# Mutating an antibody Fv against a GntR family regulator

The starting design is an antibody Fv that sits against a largely helical surface of a DNA-binding GntR family transcriptional regulator from Catenuloplanes. Every complex described here is modeled, and every binding outcome is a prediction rather than a measurement.

Target sequence: MGTSKKDRVYDAIRAKILSGDLPAGHKLPPIRLLQEEYGVSYGTLNLVINMLKLEKLIVGYQGDAMYVRHKPGEPPED

Starting design: VH: QVQLKESGPGLVAPSQSLSITCTVSGFSLTSYSVNWVRQPPEKGLEWLGMIAGNGYTDYNSALKSRLSITKDNSKSQVFLKMNSLQTDDTARYYCAMLQDFNFIAYWGQGTLVTVSA VL: NIMMTQSPSSLAVSAGEKVTMSCKSSQSLLLTRVKKNFLAWYQQKPGQSPKLLIYWASTRESGVPDRFTGSGSGTDFTLTINSVQTEDLAVYYCHQNMNLSTFGGGTKLEIK

Computed backbone of the complex, before any changes:
Amino acid sequence: MGTSKKDRVYDAIRAKILSGDLPAGHKLPPIRLLQEEYGVSYGTLNLVINMLKLEKLIVGYQGDAMYVRHKPGEPPED
Amino acid sequence: QVQLKESGPGLVAPSQSLSITCTVSGFSLTSYSVNWVRQPPEKGLEWLGMIAGNGYTDYNSALKSRLSITKDNSKSQVFLKMNSLQTDDTARYYCAMLQDFNFIAYWGQGTLVTVSA
Amino acid sequence: NIMMTQSPSSLAVSAGEKVTMSCKSSQSLLLTRVKKNFLAWYQQKPGQSPKLLIYWASTRESGVPDRFTGSGSGTDFTLTINSVQTEDLAVYYCHQNMNLSTFGGGTKLEIK
Repeated sequence: MGTSKKDRVYDAIRAKILSGDLPAGHKLPPIRLLQEEYGVSYGTLNLVINMLKLEKLIVGYQGDAMYVRHKPGEPPED
Repeated sequence: QVQLKESGPGLVAPSQSLSITCTVSGFSLTSYSVNWVRQPPEKGLEWLGMIAGNGYTDYNSALKSRLSITKDNSKSQVFLKMNSLQTDDTARYYCAMLQDFNFIAYWGQGTLVTVSA
Repeated sequence: NIMMTQSPSSLAVSAGEKVTMSCKSSQSLLLTRVKKNFLAWYQQKPGQSPKLLIYWASTRESGVPDRFTGSGSGTDFTLTINSVQTEDLAVYYCHQNMNLSTFGGGTKLEIK
């Protein structure tokens, strides 16, 4: 396991996405609620969000909302 | 197209407060972060702070006690306030928009603020 | 704070020559889980606003010529211009947004 808070939070959210606990097309909690849940700064969560986007696990829509991405190669849901 | 334009006072006396307005178009302030960066004449870029789409703010630690960033989403305006100006606060002040992955992709043309007695 | 140190502070070269400039960070900018460095380079021509040149340490922004190459990882980064053109007269800044955004002091490039 990585040793940083950002790596632990990244691993935790990634695990929920891969297990289906956060299903494709579903909205991630707002960053403020994720800060409360994981006890980390906005900056740390911003890094985690960027990492998840780079891995094509989430996509950003209008506003601050982030959604779990469909599998690679699948069309996005309506 | 994305555009940002700064409007500021031009000349400010020492010990007074600076207020600059950034008016944006081509994007929603609820969707993207806006950063403030300044550049003293013939010197480098200094990040001042940012306001995120959800209203979260962060500031340069050395200047944090003097800075306030706010916005009005419905007017597409972001506001920078800096207190207790001194002559070394003379600079061109930019607002800039972060794009995907939080790299600064769009910059205003900047507004010059001169702090002089 | 993550300190960003650029060197040299200025240099002058003839058109067609190769230029390298250095940017060093006080902390690693590598996001190990995704193998990406949170480092950008900006170009600021005289009288203009800065322009994003390179992001993720080595990815050129759209419209940036192939002669601009970013490299490095961790704490040590390099911007290279392989055949300098007269329009490359600018100050070049490195920038991190890993933890509270900071810029390097800049490298001023002049063409002899």

Binder residues are labeled VH or VL and numbered sequentially along each chain. CDR-L1 supplies much of the initial interface: VL L31, V34, K36 and F38 cover a hydrophobic patch formed by target L47, M51 and L54, helped by VL W56 and M98 from the neighboring loops. VL R33 forms a salt bridge with target D11.

On the heavy side, VH A52 and Y56 rest against target Y42. VH F101 lies on target K53 and L54, and VH N102 hydrogen-bonds to target N46. Each variant is compared with the parent sequence, meaning the best design up to that point.

## VH N54D

In CDR-H2, VH N54D is predicted to be helpful. The asparagine only grazes target Y42, whereas the aspartate packs against it and forms a hydrogen bond. A carboxylate is a good acceptor for a tyrosine hydroxyl, which may explain the gain. Elsewhere, VH S31 gains a hydrogen bond to target D64, and VL V34 loses contact with target E55. The mutation joins the parent sequence.

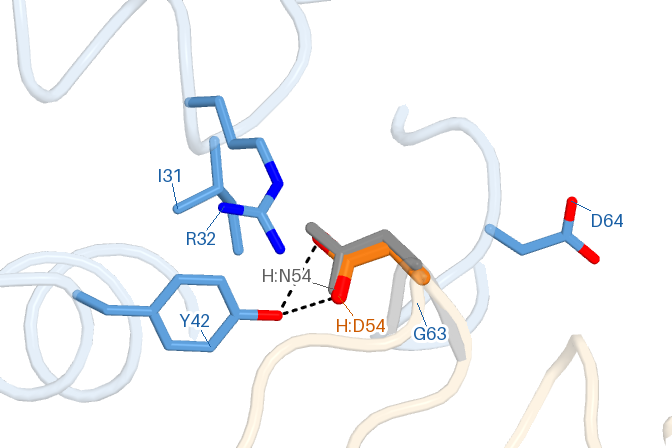
VH N54D near target Y42, G63 and D64, with the old side chain in gray, the new one in orange and target residues in blue. Only one of the repeated predictions is pictured each time, with dashes for its possible hydrogen bonds; a bond that most other predictions lack is treated as absent in the text.

## VH S31I

The CDR-H1 mutation VH S31I is predicted to be harmless, but brings no gain and is not kept. Serine's hydrogen bond to target D64 gives way to isoleucine packing against target Y61, and VL V34 regains target E55. These changes may roughly cancel.

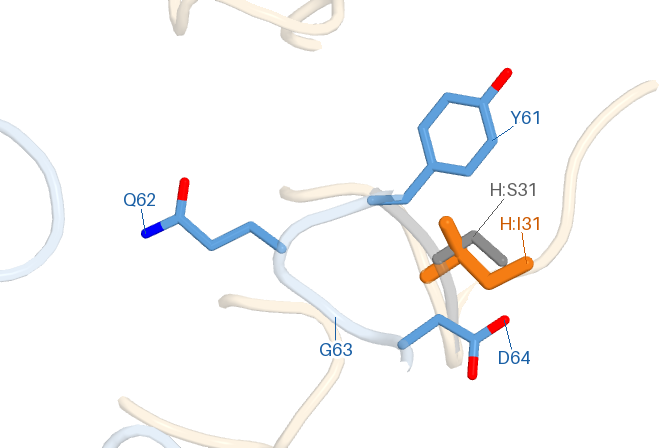
VH S31I beside target Y61, Q62, G63 and D64.

## VL T32S

VL T32S, in CDR-L1, comes out neutral in the prediction, so the threonine stays. Both residues merely brush target D7, suggesting that threonine's extra methyl group does little here.

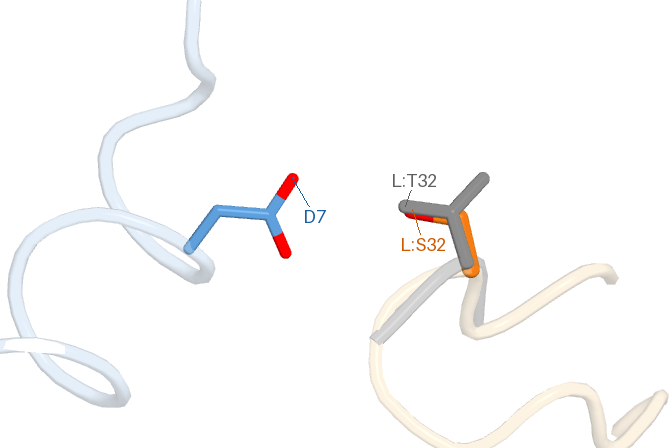
VL T32S with target D7.

## VL K36M

Further along CDR-L1, VL K36M is predicted to be harmful and is dropped. Methionine lies against target L54 just as lysine does, while VH S31 loses its hydrogen bond to target D64. The local contacts do not explain why lysine fares better.

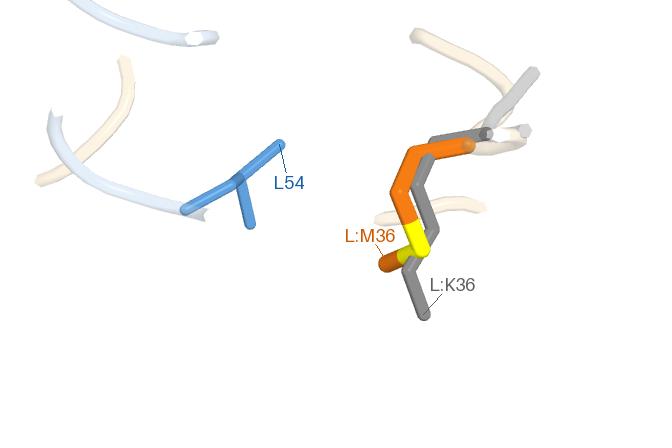
VL K36M next to target L54.

## VH D100S

The prediction for VH D100S, in CDR-H3, is harmful. The aspartate makes only glancing contact with target K53 and Y61. With serine, a backbone hydrogen bond to target K53 appears, VH F101 gains another to target N50, and VL V34 touches target E55. Losing a negative charge near the target lysine may outweigh these additions. The aspartate is retained.

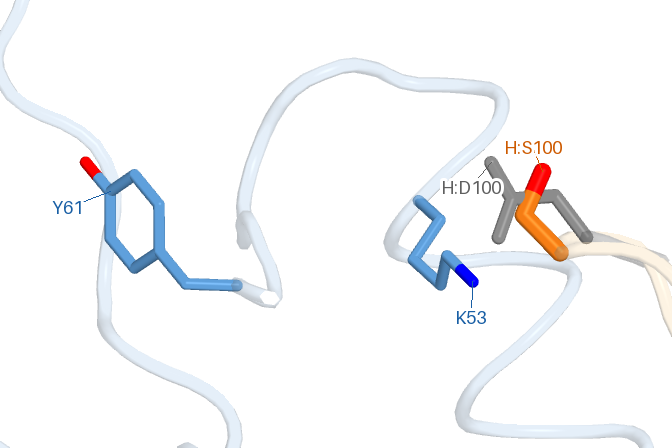
VH D100S with target K53 and Y61.

## VL L31V

Shortening a CDR-L1 side chain with VL L31V is predicted to be harmful, and the leucine stays. Valine still reaches target K6 and M51, but other contacts shift: VH F101 picks up target N50, VL F38 picks up target L54, and VH D54 stops packing against target Y42. The shorter residue may make the Fv settle less favorably.

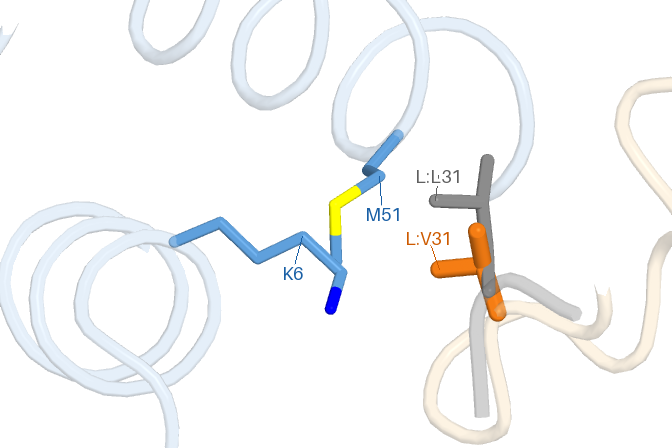
VL L31V beside target K6 and M51.

## VH S33W

VH S33W, in CDR-H1, is predicted to be helpful. Serine has no consistent contact with the target, while tryptophan reaches target Y42 and N46, probably filling space that was left open. VH F101 also gains packing against target N50, and VH N102 gains a hydrogen bond to it, although the bond from VH S31 to target D64 is lost. This variant becomes the parent sequence.

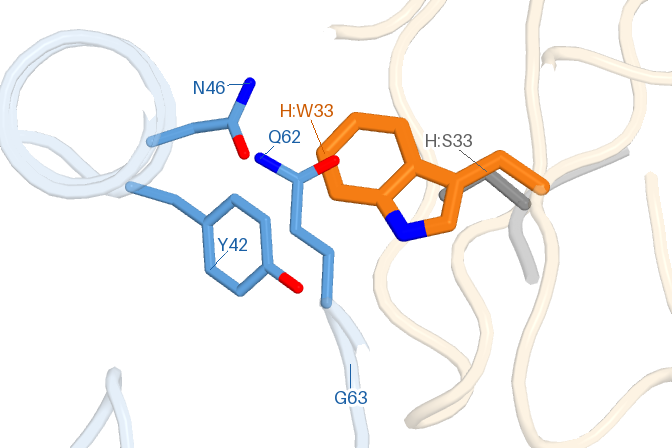
VH S33W among target Y42, N46, Q62 and G63.

## VL R33K

Exchanging positive residues in CDR-L1 with VL R33K is predicted to be harmless. Lysine preserves the salt bridge to target D11 and the packing against target D7 and Y10, and adds contact with target M51. Either long, positive side chain seems to serve. With no advantage to the swap, the arginine remains.

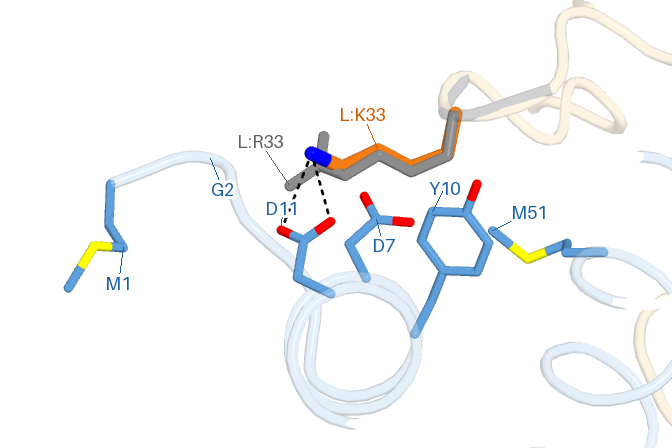
VL R33K with target D7, Y10, D11 and M51.

## VL T32K

VL T32K makes no appreciable difference to predicted binding and is set aside. Threonine skims target D7, and lysine finds no lasting partner despite that nearby negative charge.

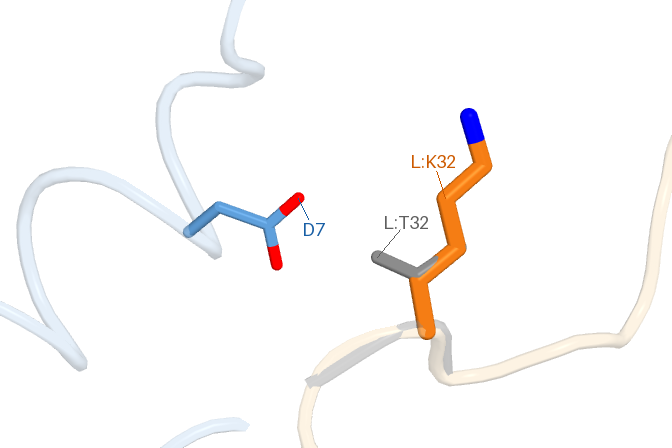
VL T32K near target D7.

## VL F38K

Replacing a CDR-L1 aromatic through VL F38K is predicted to be helpful. Lysine keeps phenylalanine's contact with target L47 and adds a hydrogen bond to target N50. Its hydrocarbon stem and amino tip plausibly suit this boundary between nonpolar and polar surface. Meanwhile, VH N102 gives up its own bond to target N50, and VH W33 gains one to the backbone of target Q62. The mutation is carried forward.

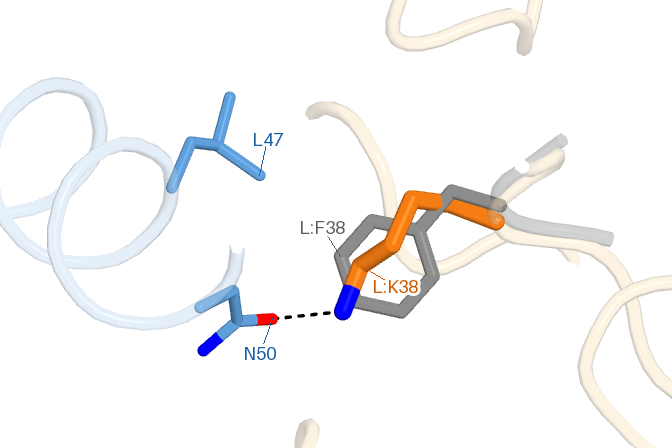
VL F38K beside target L47 and N50.

## VL L31R

VL L31R is predicted to be severely harmful and is rejected. Leucine sits against target K6 and M51, but the arginine variant cannot be placed reliably, so its contacts are unknown. A bulky positive group may be hard to accommodate between a lysine and a hydrophobic methionine.

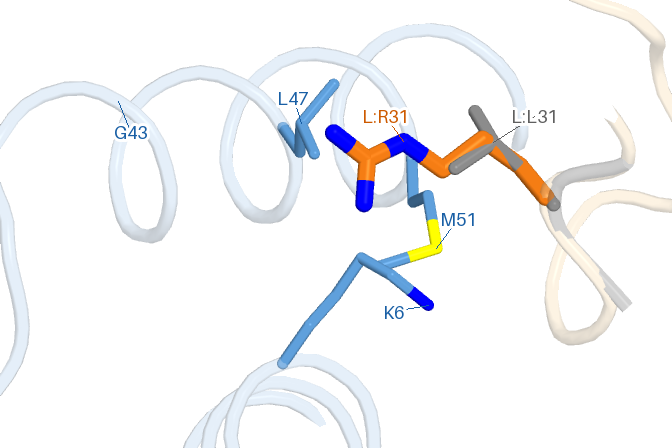
VL L31R laid onto the pose of the parent sequence, with target K6, G43, L47 and M51.

## VL T32K with VL F38K in place

Tried on the updated parent sequence, VL T32K is again predicted to be neutral. Threonine's faint contact with target D7 disappears, and lysine establishes nothing in its place. The threonine stays.

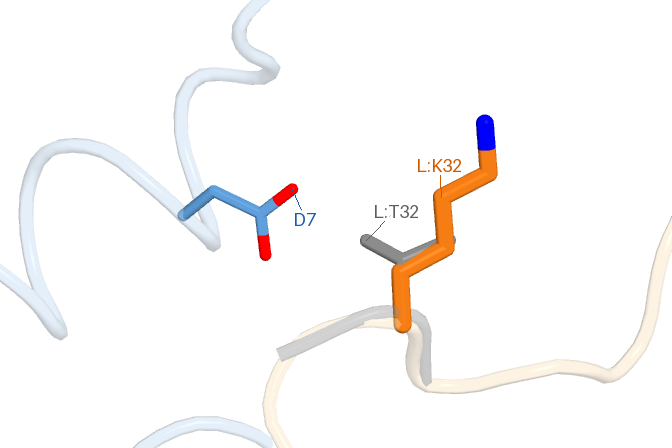
VL T32K shown with target D7.

## VL L100G

In CDR-L3, VL L100G is predicted to be harmless, though it offers no gain and is not adopted. Neither leucine nor glycine holds a contact with the target, which probably explains why the side chain can go.

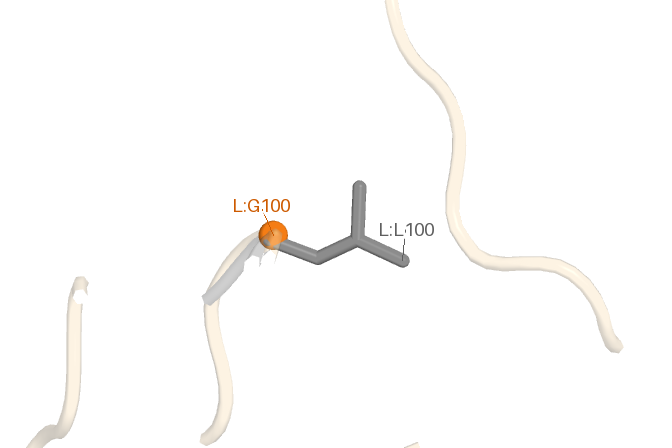
VL L100G, with no target residue close enough to draw.

## VH T30N

Predicted binding is essentially unchanged by VH T30N in CDR-H1, so the parent sequence stands. Both small polar residues sit at the fringe of the interface, scarcely reaching target G63 and D64.

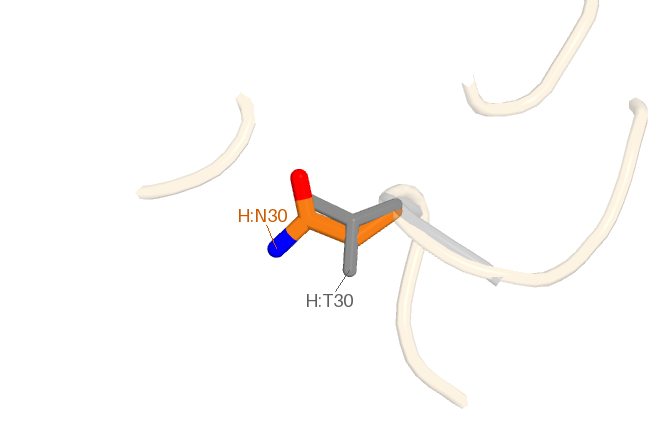
VH T30N, with no target residue within drawing range.

## VH Y56R

The CDR-H2 mutation VH Y56R is predicted to be harmful and is discarded. Arginine still lies against target Y42, but VH D54 loses its hydrogen bond to that residue. VH W33 also loses its bond to the target Q62 backbone, and VH Y32 no longer packs against target Y61. The original aromatic ring may help keep this whole region aligned.

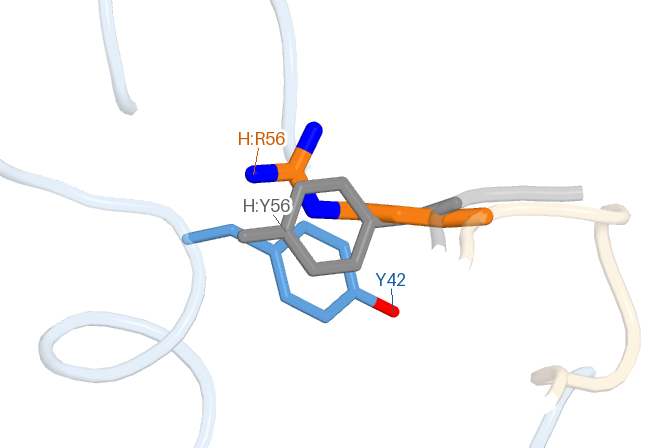
VH Y56R next to target Y42.

## VL K36W

For VL K36W, the predicted effect is very harmful, and the lysine is kept. Lysine rests on target L54, whereas the tryptophan variant yields no trustworthy binding pose. Crowding could contribute, but the slimmer methionine also fares worse than lysine, so the charged tip may matter too.

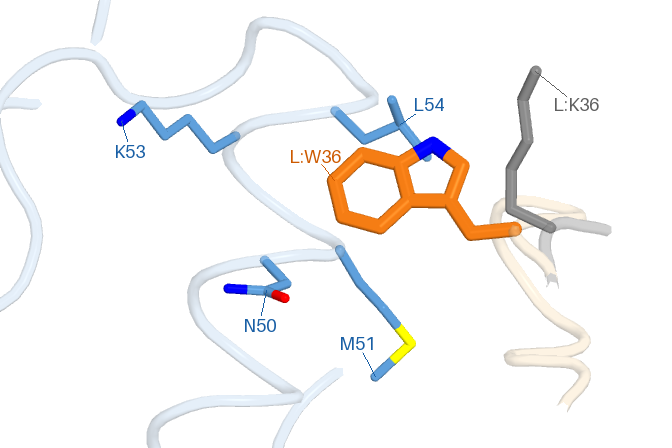
VL K36W laid onto the pose of the parent sequence, with target N50, M51, K53 and L54.

## VH S33W + VH N54D + VL F38K

The best design combines VH S33W + VH N54D + VL F38K. It is predicted to be far better than the starting design, and its interface is modeled with confidence.

Final design: VH: QVQLKESGPGLVAPSQSLSITCTVSGFSLTSYWVNWVRQPPEKGLEWLGMIAGDGYTDYNSALKSRLSITKDNSKSQVFLKMNSLQTDDTARYYCAMLQDFNFIAYWGQGTLVTVSA VL: NIMMTQSPSSLAVSAGEKVTMSCKSSQSLLLTRVKKNKLAWYQQKPGQSPKLLIYWASTRESGVPDRFTGSGSGTDFTLTINSVQTEDLAVYYCHQNMNLSTFGGGTKLEIK

In this complex, VH D100 forms a salt bridge with target K53, consistent with the predicted cost of removing that charge. The heavy chain also engages the target stretch from Y61 to D64. VH S31 and Y32 meet target Y61, VH W33 and N102 hydrogen-bond to target Q62, VH D54 pairs backbone to backbone with target G63, and VH S31 bonds to target D64.

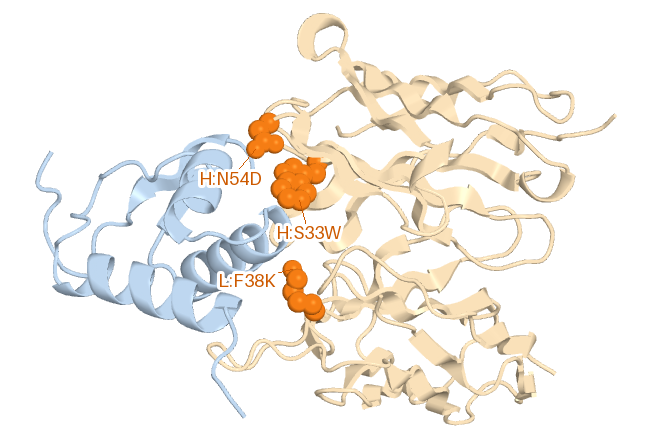
The final complex, with the target in pale blue, the binder in pale orange and the side chains of VH S33W + VH N54D + VL F38K as orange spheres.

## What this target wants from a binder

Around target Y42, the predictions favor aromatic side chains at VH 33 and 56, plus a hydrogen-bonding aspartate at VH 54. They also favor complementary charges: aspartate at VH 100 for target K53, and arginine or lysine at VL 33 for target D11.

Over the target's L47, M51 and L54 patch, the preferred residues are leucine at VL 31 and lysines at VL 36 and 38, the latter also reaching target N50. VH F101 and VL V34, W56 and M98 complete this cover, though no alternatives are tested there.

The predictions argue against shortening VL L31 or making it positive, replacing VL K36 with a hydrophobic residue, removing the charge of VH D100, or trading the VH Y56 ring for arginine. The mutations tried at VH 30 and 31 and at VL 32 and 100 are tolerated but bring no predicted benefit.